# Substitutions in a minibinder against steroid delta-isomerase

The target is bacterial steroid delta-isomerase.

Target sequence: MTSTRATRTCATASISVASSSTDMASRDEIVAIPDRYIAAVAAGDVDTIMSLYNDNPRVEDPIGEPAHEGVDAVRAFYTQLRDSGFKISLTRITPVCVAGGNEAAFAFRVDVDLGEMTMSMVTHDTMVFDEDGRISQMRAYADSQATPES

Starting binder: QPPPSSWILFVLRMMLRRVRKRKKESEGNEEMRKTYDRQEKLLLDLIEKEEKKLAELEEKKKQ

All structures and outcomes here are computed, with effects judged at a predicted interface rather than measured.

## 1. M14H, R38N, Q39F

The binder's M14 rests against target M121 and S144, its R38 grazes target E116, and its Q39 meets target M117. What follows from M14H, R38N and Q39F?

Predicted affinity is lower, so the starting design stays. The variant cannot be placed reliably on the target, leaving no contacts to explain the loss.

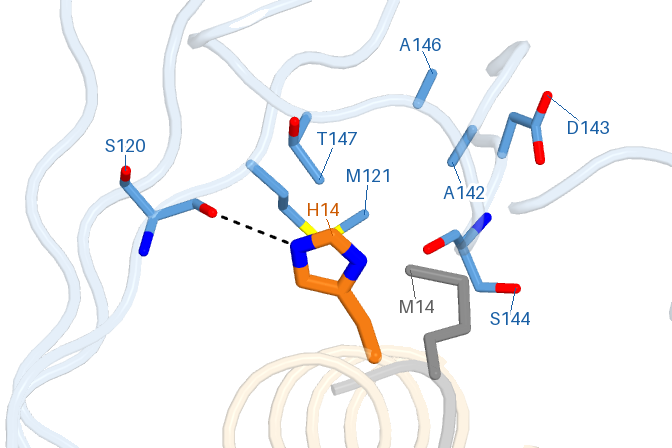
M14H near target M121 and S144, with the old side chain gray, the new one orange and target residues blue. These views use one predicted model apiece and draw its polar contacts as dashes; the description keeps to bonds found in a majority of the models.

## 2. M14L, L54Q

What if M14L replaces that methionine beside target M121 and S144, while L54Q changes a residue with no lasting contact?

The pair is expected to enhance affinity and becomes the best design so far. Binder L14 lies against target M119 and M121, while Q54 brushes target Q80. Leucine may suit the two nonpolar methionines, although neither substitution is tested alone.

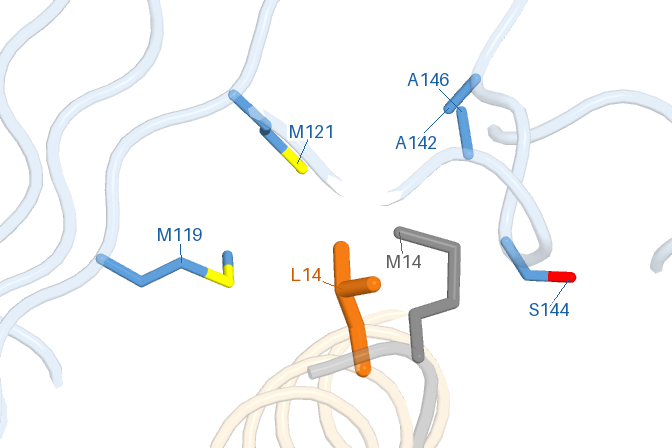
M14L beside target M119, M121 and S144.

## 3. F10Y, R38M

Binder F10 contacts target P62, A142 and S144, and R38 forms a salt bridge with target E116. How do F10Y and R38M fare?

They are predicted to be very harmful and are discarded. No dependable bound arrangement emerges. Burying tyrosine's hydroxyl could be costly, as could removing the charge that pairs with target E116.

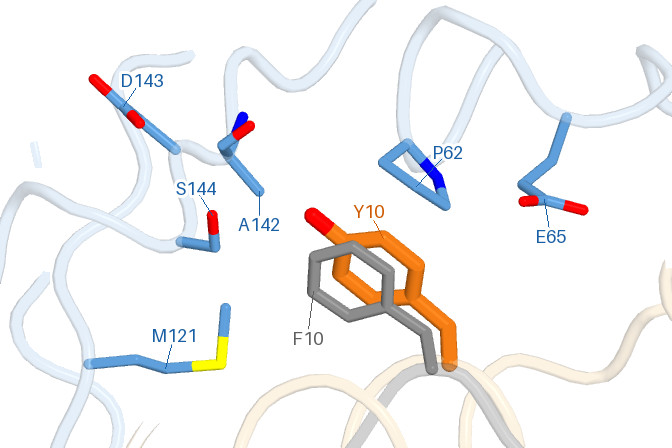
F10Y near target P62, A142 and S144.

## 4. R18W, K61A

Binder R18 touches target M119 and P148 and hydrogen-bonds to the target's S120 backbone, while binder K61 has no steady partner. What do R18W and K61A do?

Predicted affinity is about the same, and neither is kept. Binder W18 leans on target T147 and P148, and A61 stays free. The broad ring may compensate for the lost hydrogen bond.

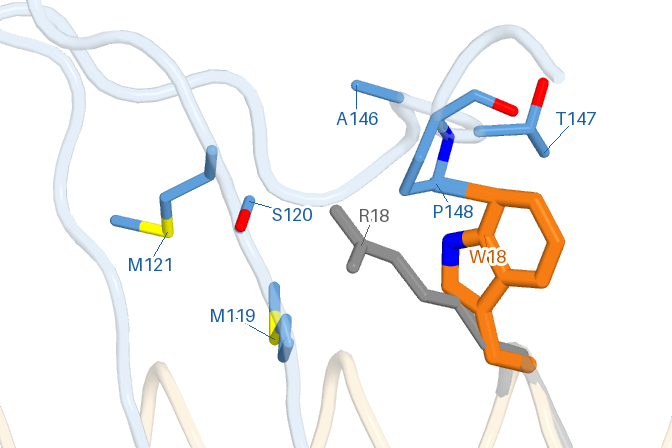
R18W with target S120, T147 and P148.

## 5. L12V, R18N, L43V

Binder L12 meets target F86, L43 meets target M117, and R18 reaches target M119, S120 and P148. What happens when L12V, R18N and L43V shorten all three?

This is expected to reduce affinity and is dropped. Both valines keep their partners, but binder N18 only skims target T118, and binder W7 loses target M121. Asparagine may be too short for the backbone bond and too small to compensate.

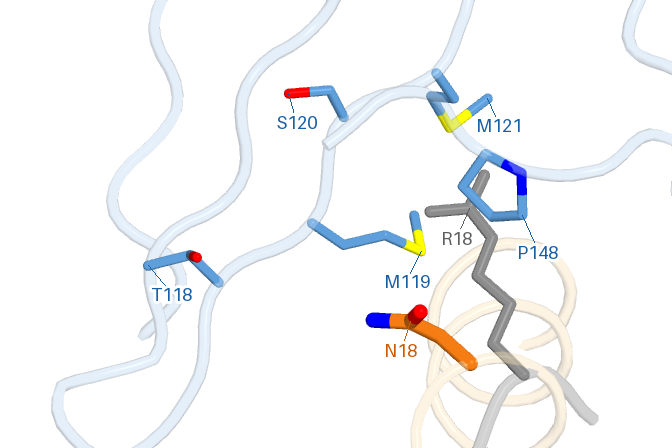
R18N near target T118, M119 and S120.

## 6. F10M, L14Y, Q54L

Binder F10 contacts target P62, A142 and S144, L14 contacts target M119 and M121, and Q54 grazes target Q80. What comes of F10M, L14Y and Q54L?

The set is predicted to be harmful and is not kept. Binder M10 touches target P62, M121 and A142, Y14 retains only target M121, and L54 still grazes target Q80. Binder W7 gains a hydrogen bond to target D61 but loses target F86 and M121, suggesting a poorer fit along the first helix.

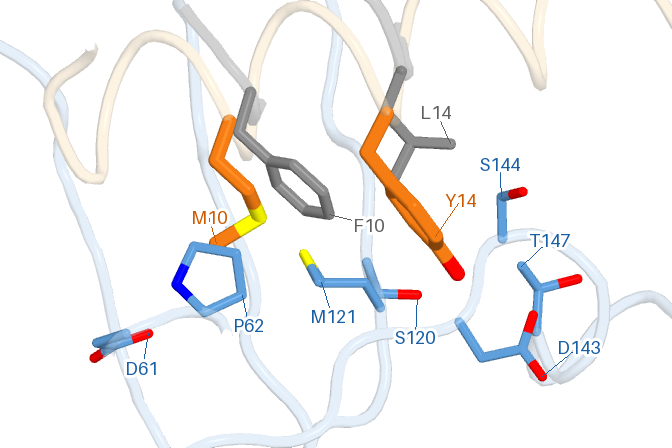
F10M and L14Y near target P62, M121 and S144.

## 7. L12V, Q39V

Binder L12 rests on target F86, and Q39 on target M117. How does the design respond to L12V and Q39V?

Predicted affinity is lower, so both are set aside. The valines keep those partners, but the binder shifts, gaining hydrogen bonds to target D61 and S144 while losing contacts with target L114, M119 and M121. The lost nonpolar packing may outweigh the gains.

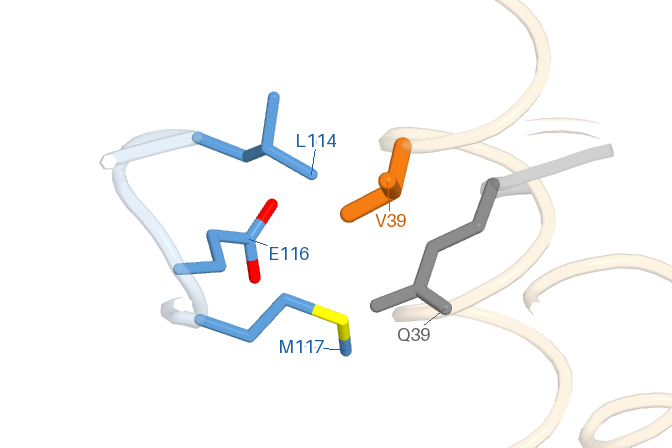
Q39V beside target L114, E116 and M117.

## 8. S5K, L12M, Q39W

In a binder loop, S5 hydrogen-bonds to target E65, while binder L12 and Q39 touch target F86 and M117, respectively. What is the effect of S5K, L12M and Q39W?

The combination is expected to reduce affinity sharply and is rejected. Its placement on the target is uncertain, so contacts cannot show which substitution is responsible.

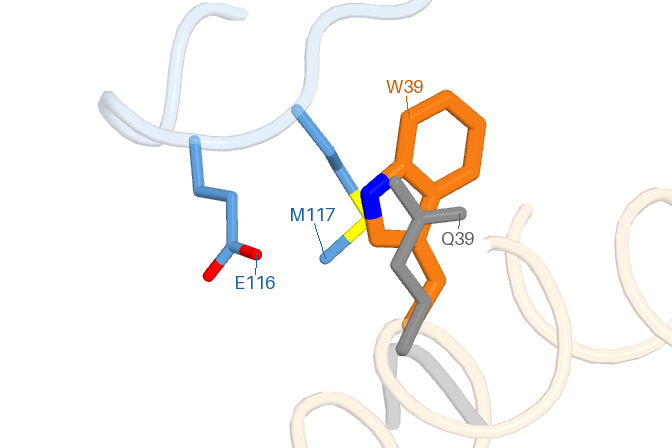
Q39W near target E116 and M117.

## 9. M15R, D37T

On the binder's first helix, M15 lies against target L114 and M119; on its second, D37 has no regular contact. What do M15R and D37T bring?

Predicted affinity is higher, making this the best design so far. Binder R15 runs along target M117 and M119 and hydrogen-bonds to the target's T118 backbone, while T37 stays free. Arginine plausibly offers both a nonpolar stem and a bonding tip. Binder W7 also gains target V112 and a hydrogen bond to target D61, though the first helix loosens its contact with target F86.

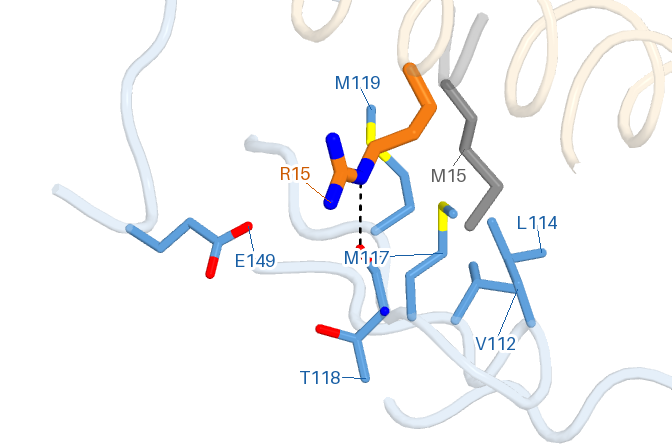
M15R with target M117, T118 and M119.

## 10. R17E, R22H

Binder R17 and R22 lightly touch target S144 and E149, respectively. Where do R17E and R22H lead?

They are predicted to be harmful and are not carried forward. Binder E17 hydrogen-bonds to target S144, but H22 has no steady partner, and binder R38 loses its salt bridge to target E116. Removing positive charge near target glutamates may be the cost.

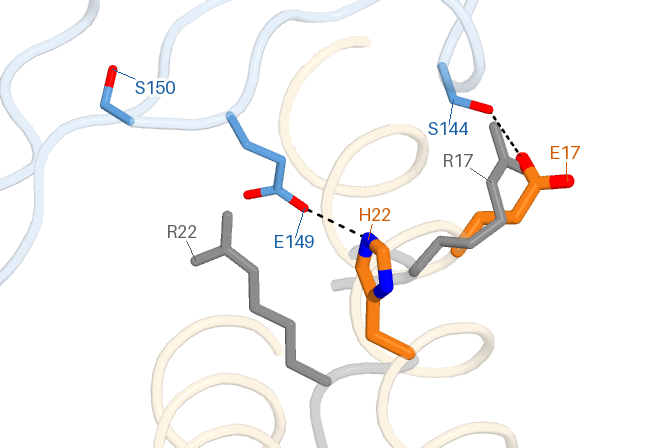
R17E and R22H near target S144 and E149.

## 11. V19T, L42R

Binder V19 makes no lasting contact, whereas L42 sits against target E116 and M117. How do V19T and L42R affect the design?

They are predicted to be harmless, without a gain, and the best design so far stands. Binder T19 remains free, R42 keeps only target M117, and the salt bridge from binder R38 disappears. Arginine's stem may partly stand in for leucine.

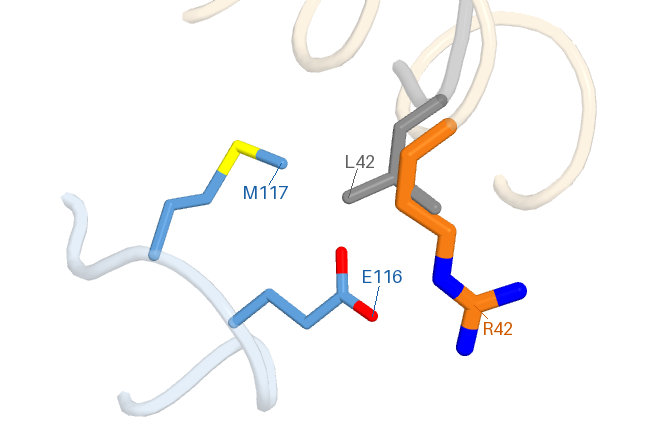
L42R beside target E116 and M117.

## 12. R22A, Q39W, L42R

Binder R22 skims target E149, Q39 touches target M117, and L42 touches target E116 and M117. What results from combining R22A, Q39W and L42R?

The variant is predicted to be helpful and becomes the best design so far. Binder W39 covers target E116 and M117 and hydrogen-bonds to the glutamate. Binder R42 keeps target M117, and A22 is free. Tryptophan's broad ring and NH donor may suit this loop, but its effect is not isolated, and it fares very differently with the other substitutions of variant 8.

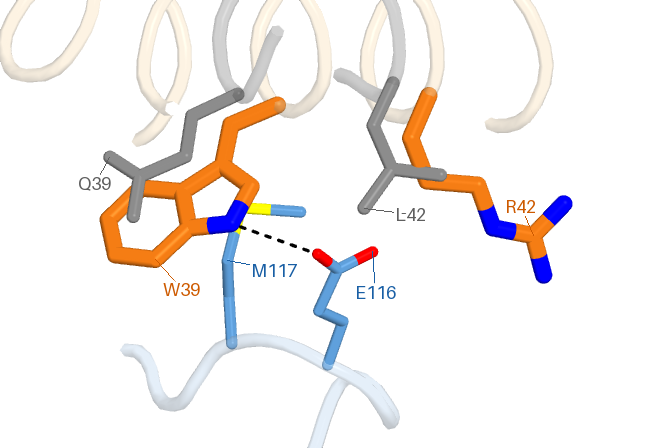
Q39W and L42R with target E116 and M117.

## 13. R15M, W39Y

Binder R15 contacts target L114 and M119 and bonds to the target's T118 backbone; W39 bonds to target E116 and covers target M117. What about R15M with W39Y?

Predicted affinity is much lower, and the pair is discarded. Binder M15 meets target L114, M117 and M119, and Y39 meets target E116 and M117. Both hydrogen bonds vanish, as does the one from binder W7 to target D61, suggesting that packing alone cannot replace them.

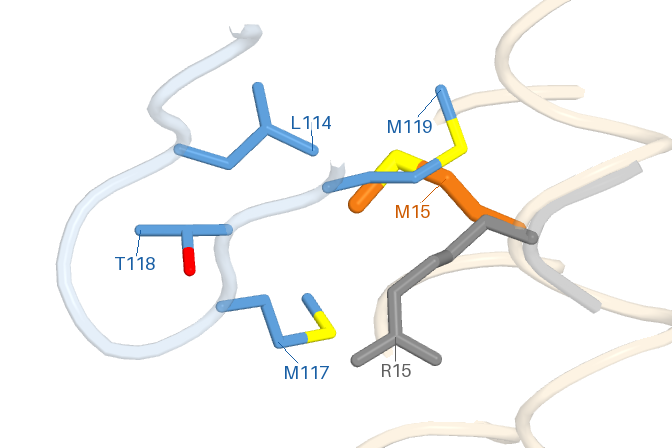
R15M near target L114, T118 and M119.

## 14. W7H, L43F

Binder W7 hydrogen-bonds to target D61 amid target F77, L81, I88, V110, V112 and M121, and binder L43 touches target M117. How do W7H and L43F turn out?

They are expected to reduce affinity greatly and are dropped. The prediction gives no trustworthy bound position. Histidine may underfill the nonpolar pocket, though crowding by binder F43 could also contribute.

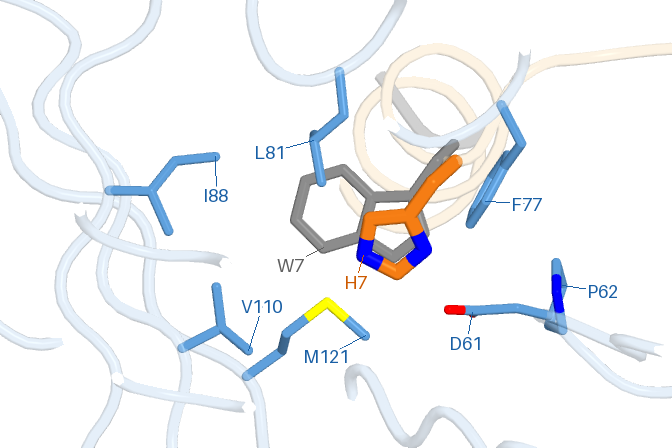
W7H among target D61, F77, L81 and V110.

## 15. K21A, S26A, L46M

Binder K21 and S26 lack steady partners, while L46 rests on target F86. What changes with K21A, S26A and L46M?

Affinity is expected to stay about level, and none is adopted. The alanines remain free, and binder M46 reaches target F86 and L114. Binder R42 trades target M117 for a salt bridge to target E116, and Q54 hydrogen-bonds to target Q80. These contacts do not explain the lack of gain.

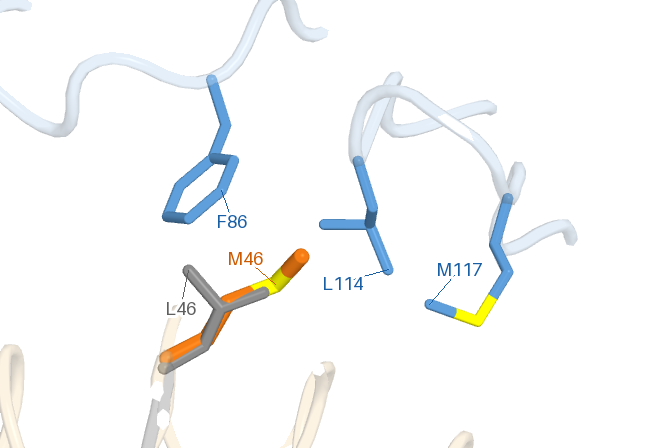
L46M beside target F86 and L114.

## 16. W7M, I8L, W39N

Binder W7 fills the pocket by target D61, I8 touches target S84 and F86, and W39 covers target E116 and M117. What follows from W7M, I8L and W39N?

The trio is predicted to be severely harmful and is rejected. No reliable complex is modelled. Losing both large rings is a plausible cause, but their shares cannot be separated from that of I8L.

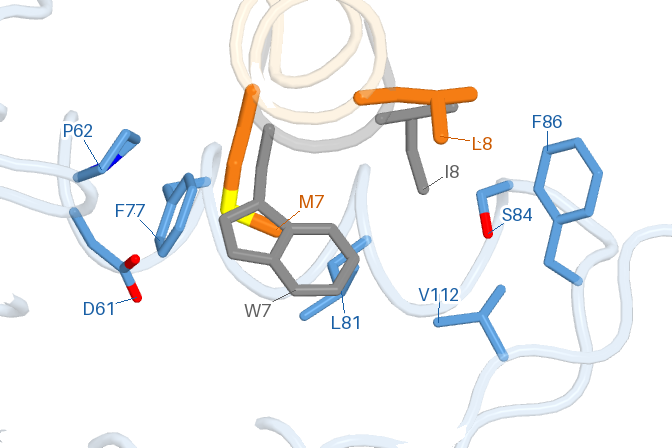
W7M and I8L near target D61, F77, S84 and F86.

## 17. L14Q, E58M

Binder L14 now lies against target M119 and S144, and E58 has no consistent contact. How do L14Q and E58M compare?

Predicted affinity is lower than for the best design so far, which stays. Binder Q14 keeps the same partners and M58 is free, while binder L57 loses target Q80. A polar amide may suit this methionine-rich patch less well than leucine.

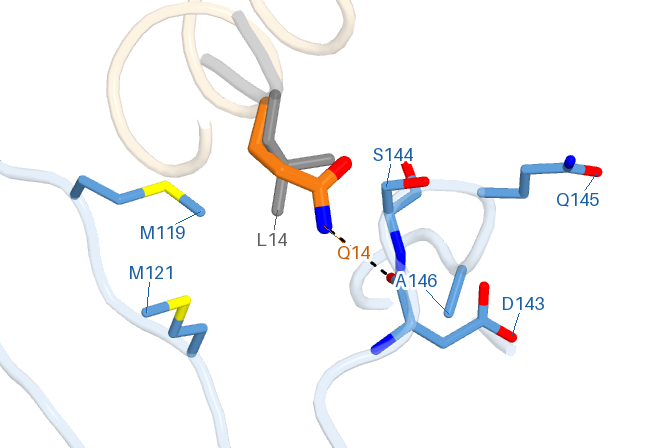
L14Q with target M119, M121 and S144.

## 18. W7I, R18M

Binder W7 occupies its pocket and bonds to target D61, while R18 touches target M119 and bonds to the target's S120 backbone. What do W7I and R18M produce?

The pair is expected to reduce affinity steeply and is not kept. Binder I7 reaches only target F77, and M18 merely brushes target M119 and P148. An underfilled pocket and the lost hydrogen bonds probably account for the drop.

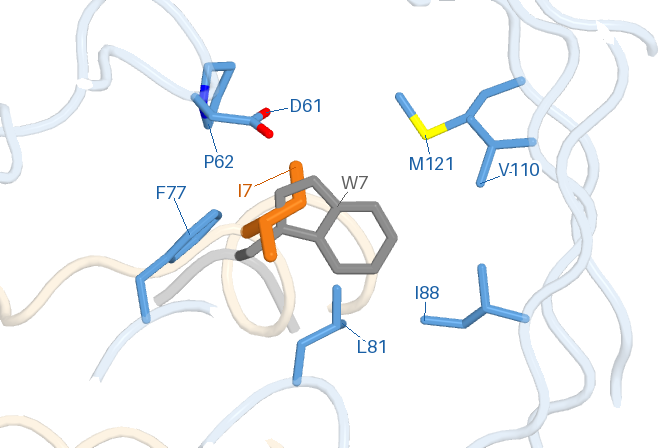
W7I among target D61, F77, I88 and V110.

## The resulting design

Variant 12 is the best overall, carrying M14L, M15R, R22A, D37T, Q39W, L42R and L54Q. Its predicted affinity is much higher than that of the starting design, with moderate confidence in the modelled interface.

Final binder: QPPPSSWILFVLRLRLRRVRKAKKESEGNEEMRKTYTRWEKRLLDLIEKEEKKQAELEEKKKQ

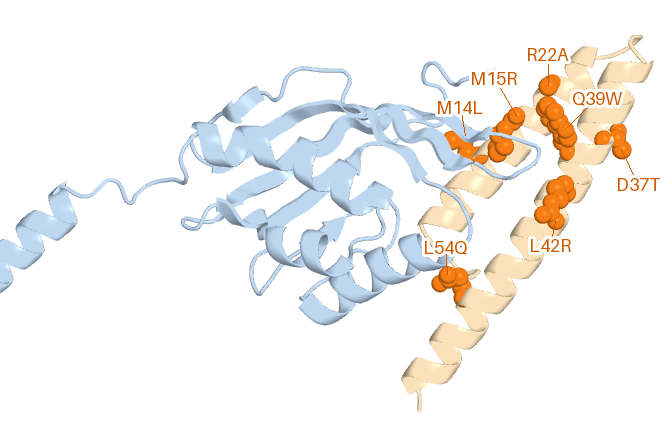
The final complex, with the target pale blue, the binder pale orange and side chains that differ from the start as orange spheres.

## What the predictions favor

Every variant combines substitutions, so preferences at single positions are inferences. On the binder's first helix, the predictions favor tryptophan at 7, filling a nonpolar pocket while bonding to target D61. Nonpolar residues support it, including phenylalanine at 10 and leucines at 12 and 14. Arginines at 15 and 18 lie along target M119 and reach the target backbone at T118 and S120.

On the second helix, the favored design meets target E116 and M117 with a salt-bridging arginine at 38, a hydrogen-bonding tryptophan at 39 and leucine at 43. Position 42 appears to accept leucine or arginine.

The predictions argue against smaller residues at binder position 7, polar or aromatic ones at 14, and an acidic one at 17. They also discourage giving up the hydrogen bonds at 15, 18 or 39 without compensation.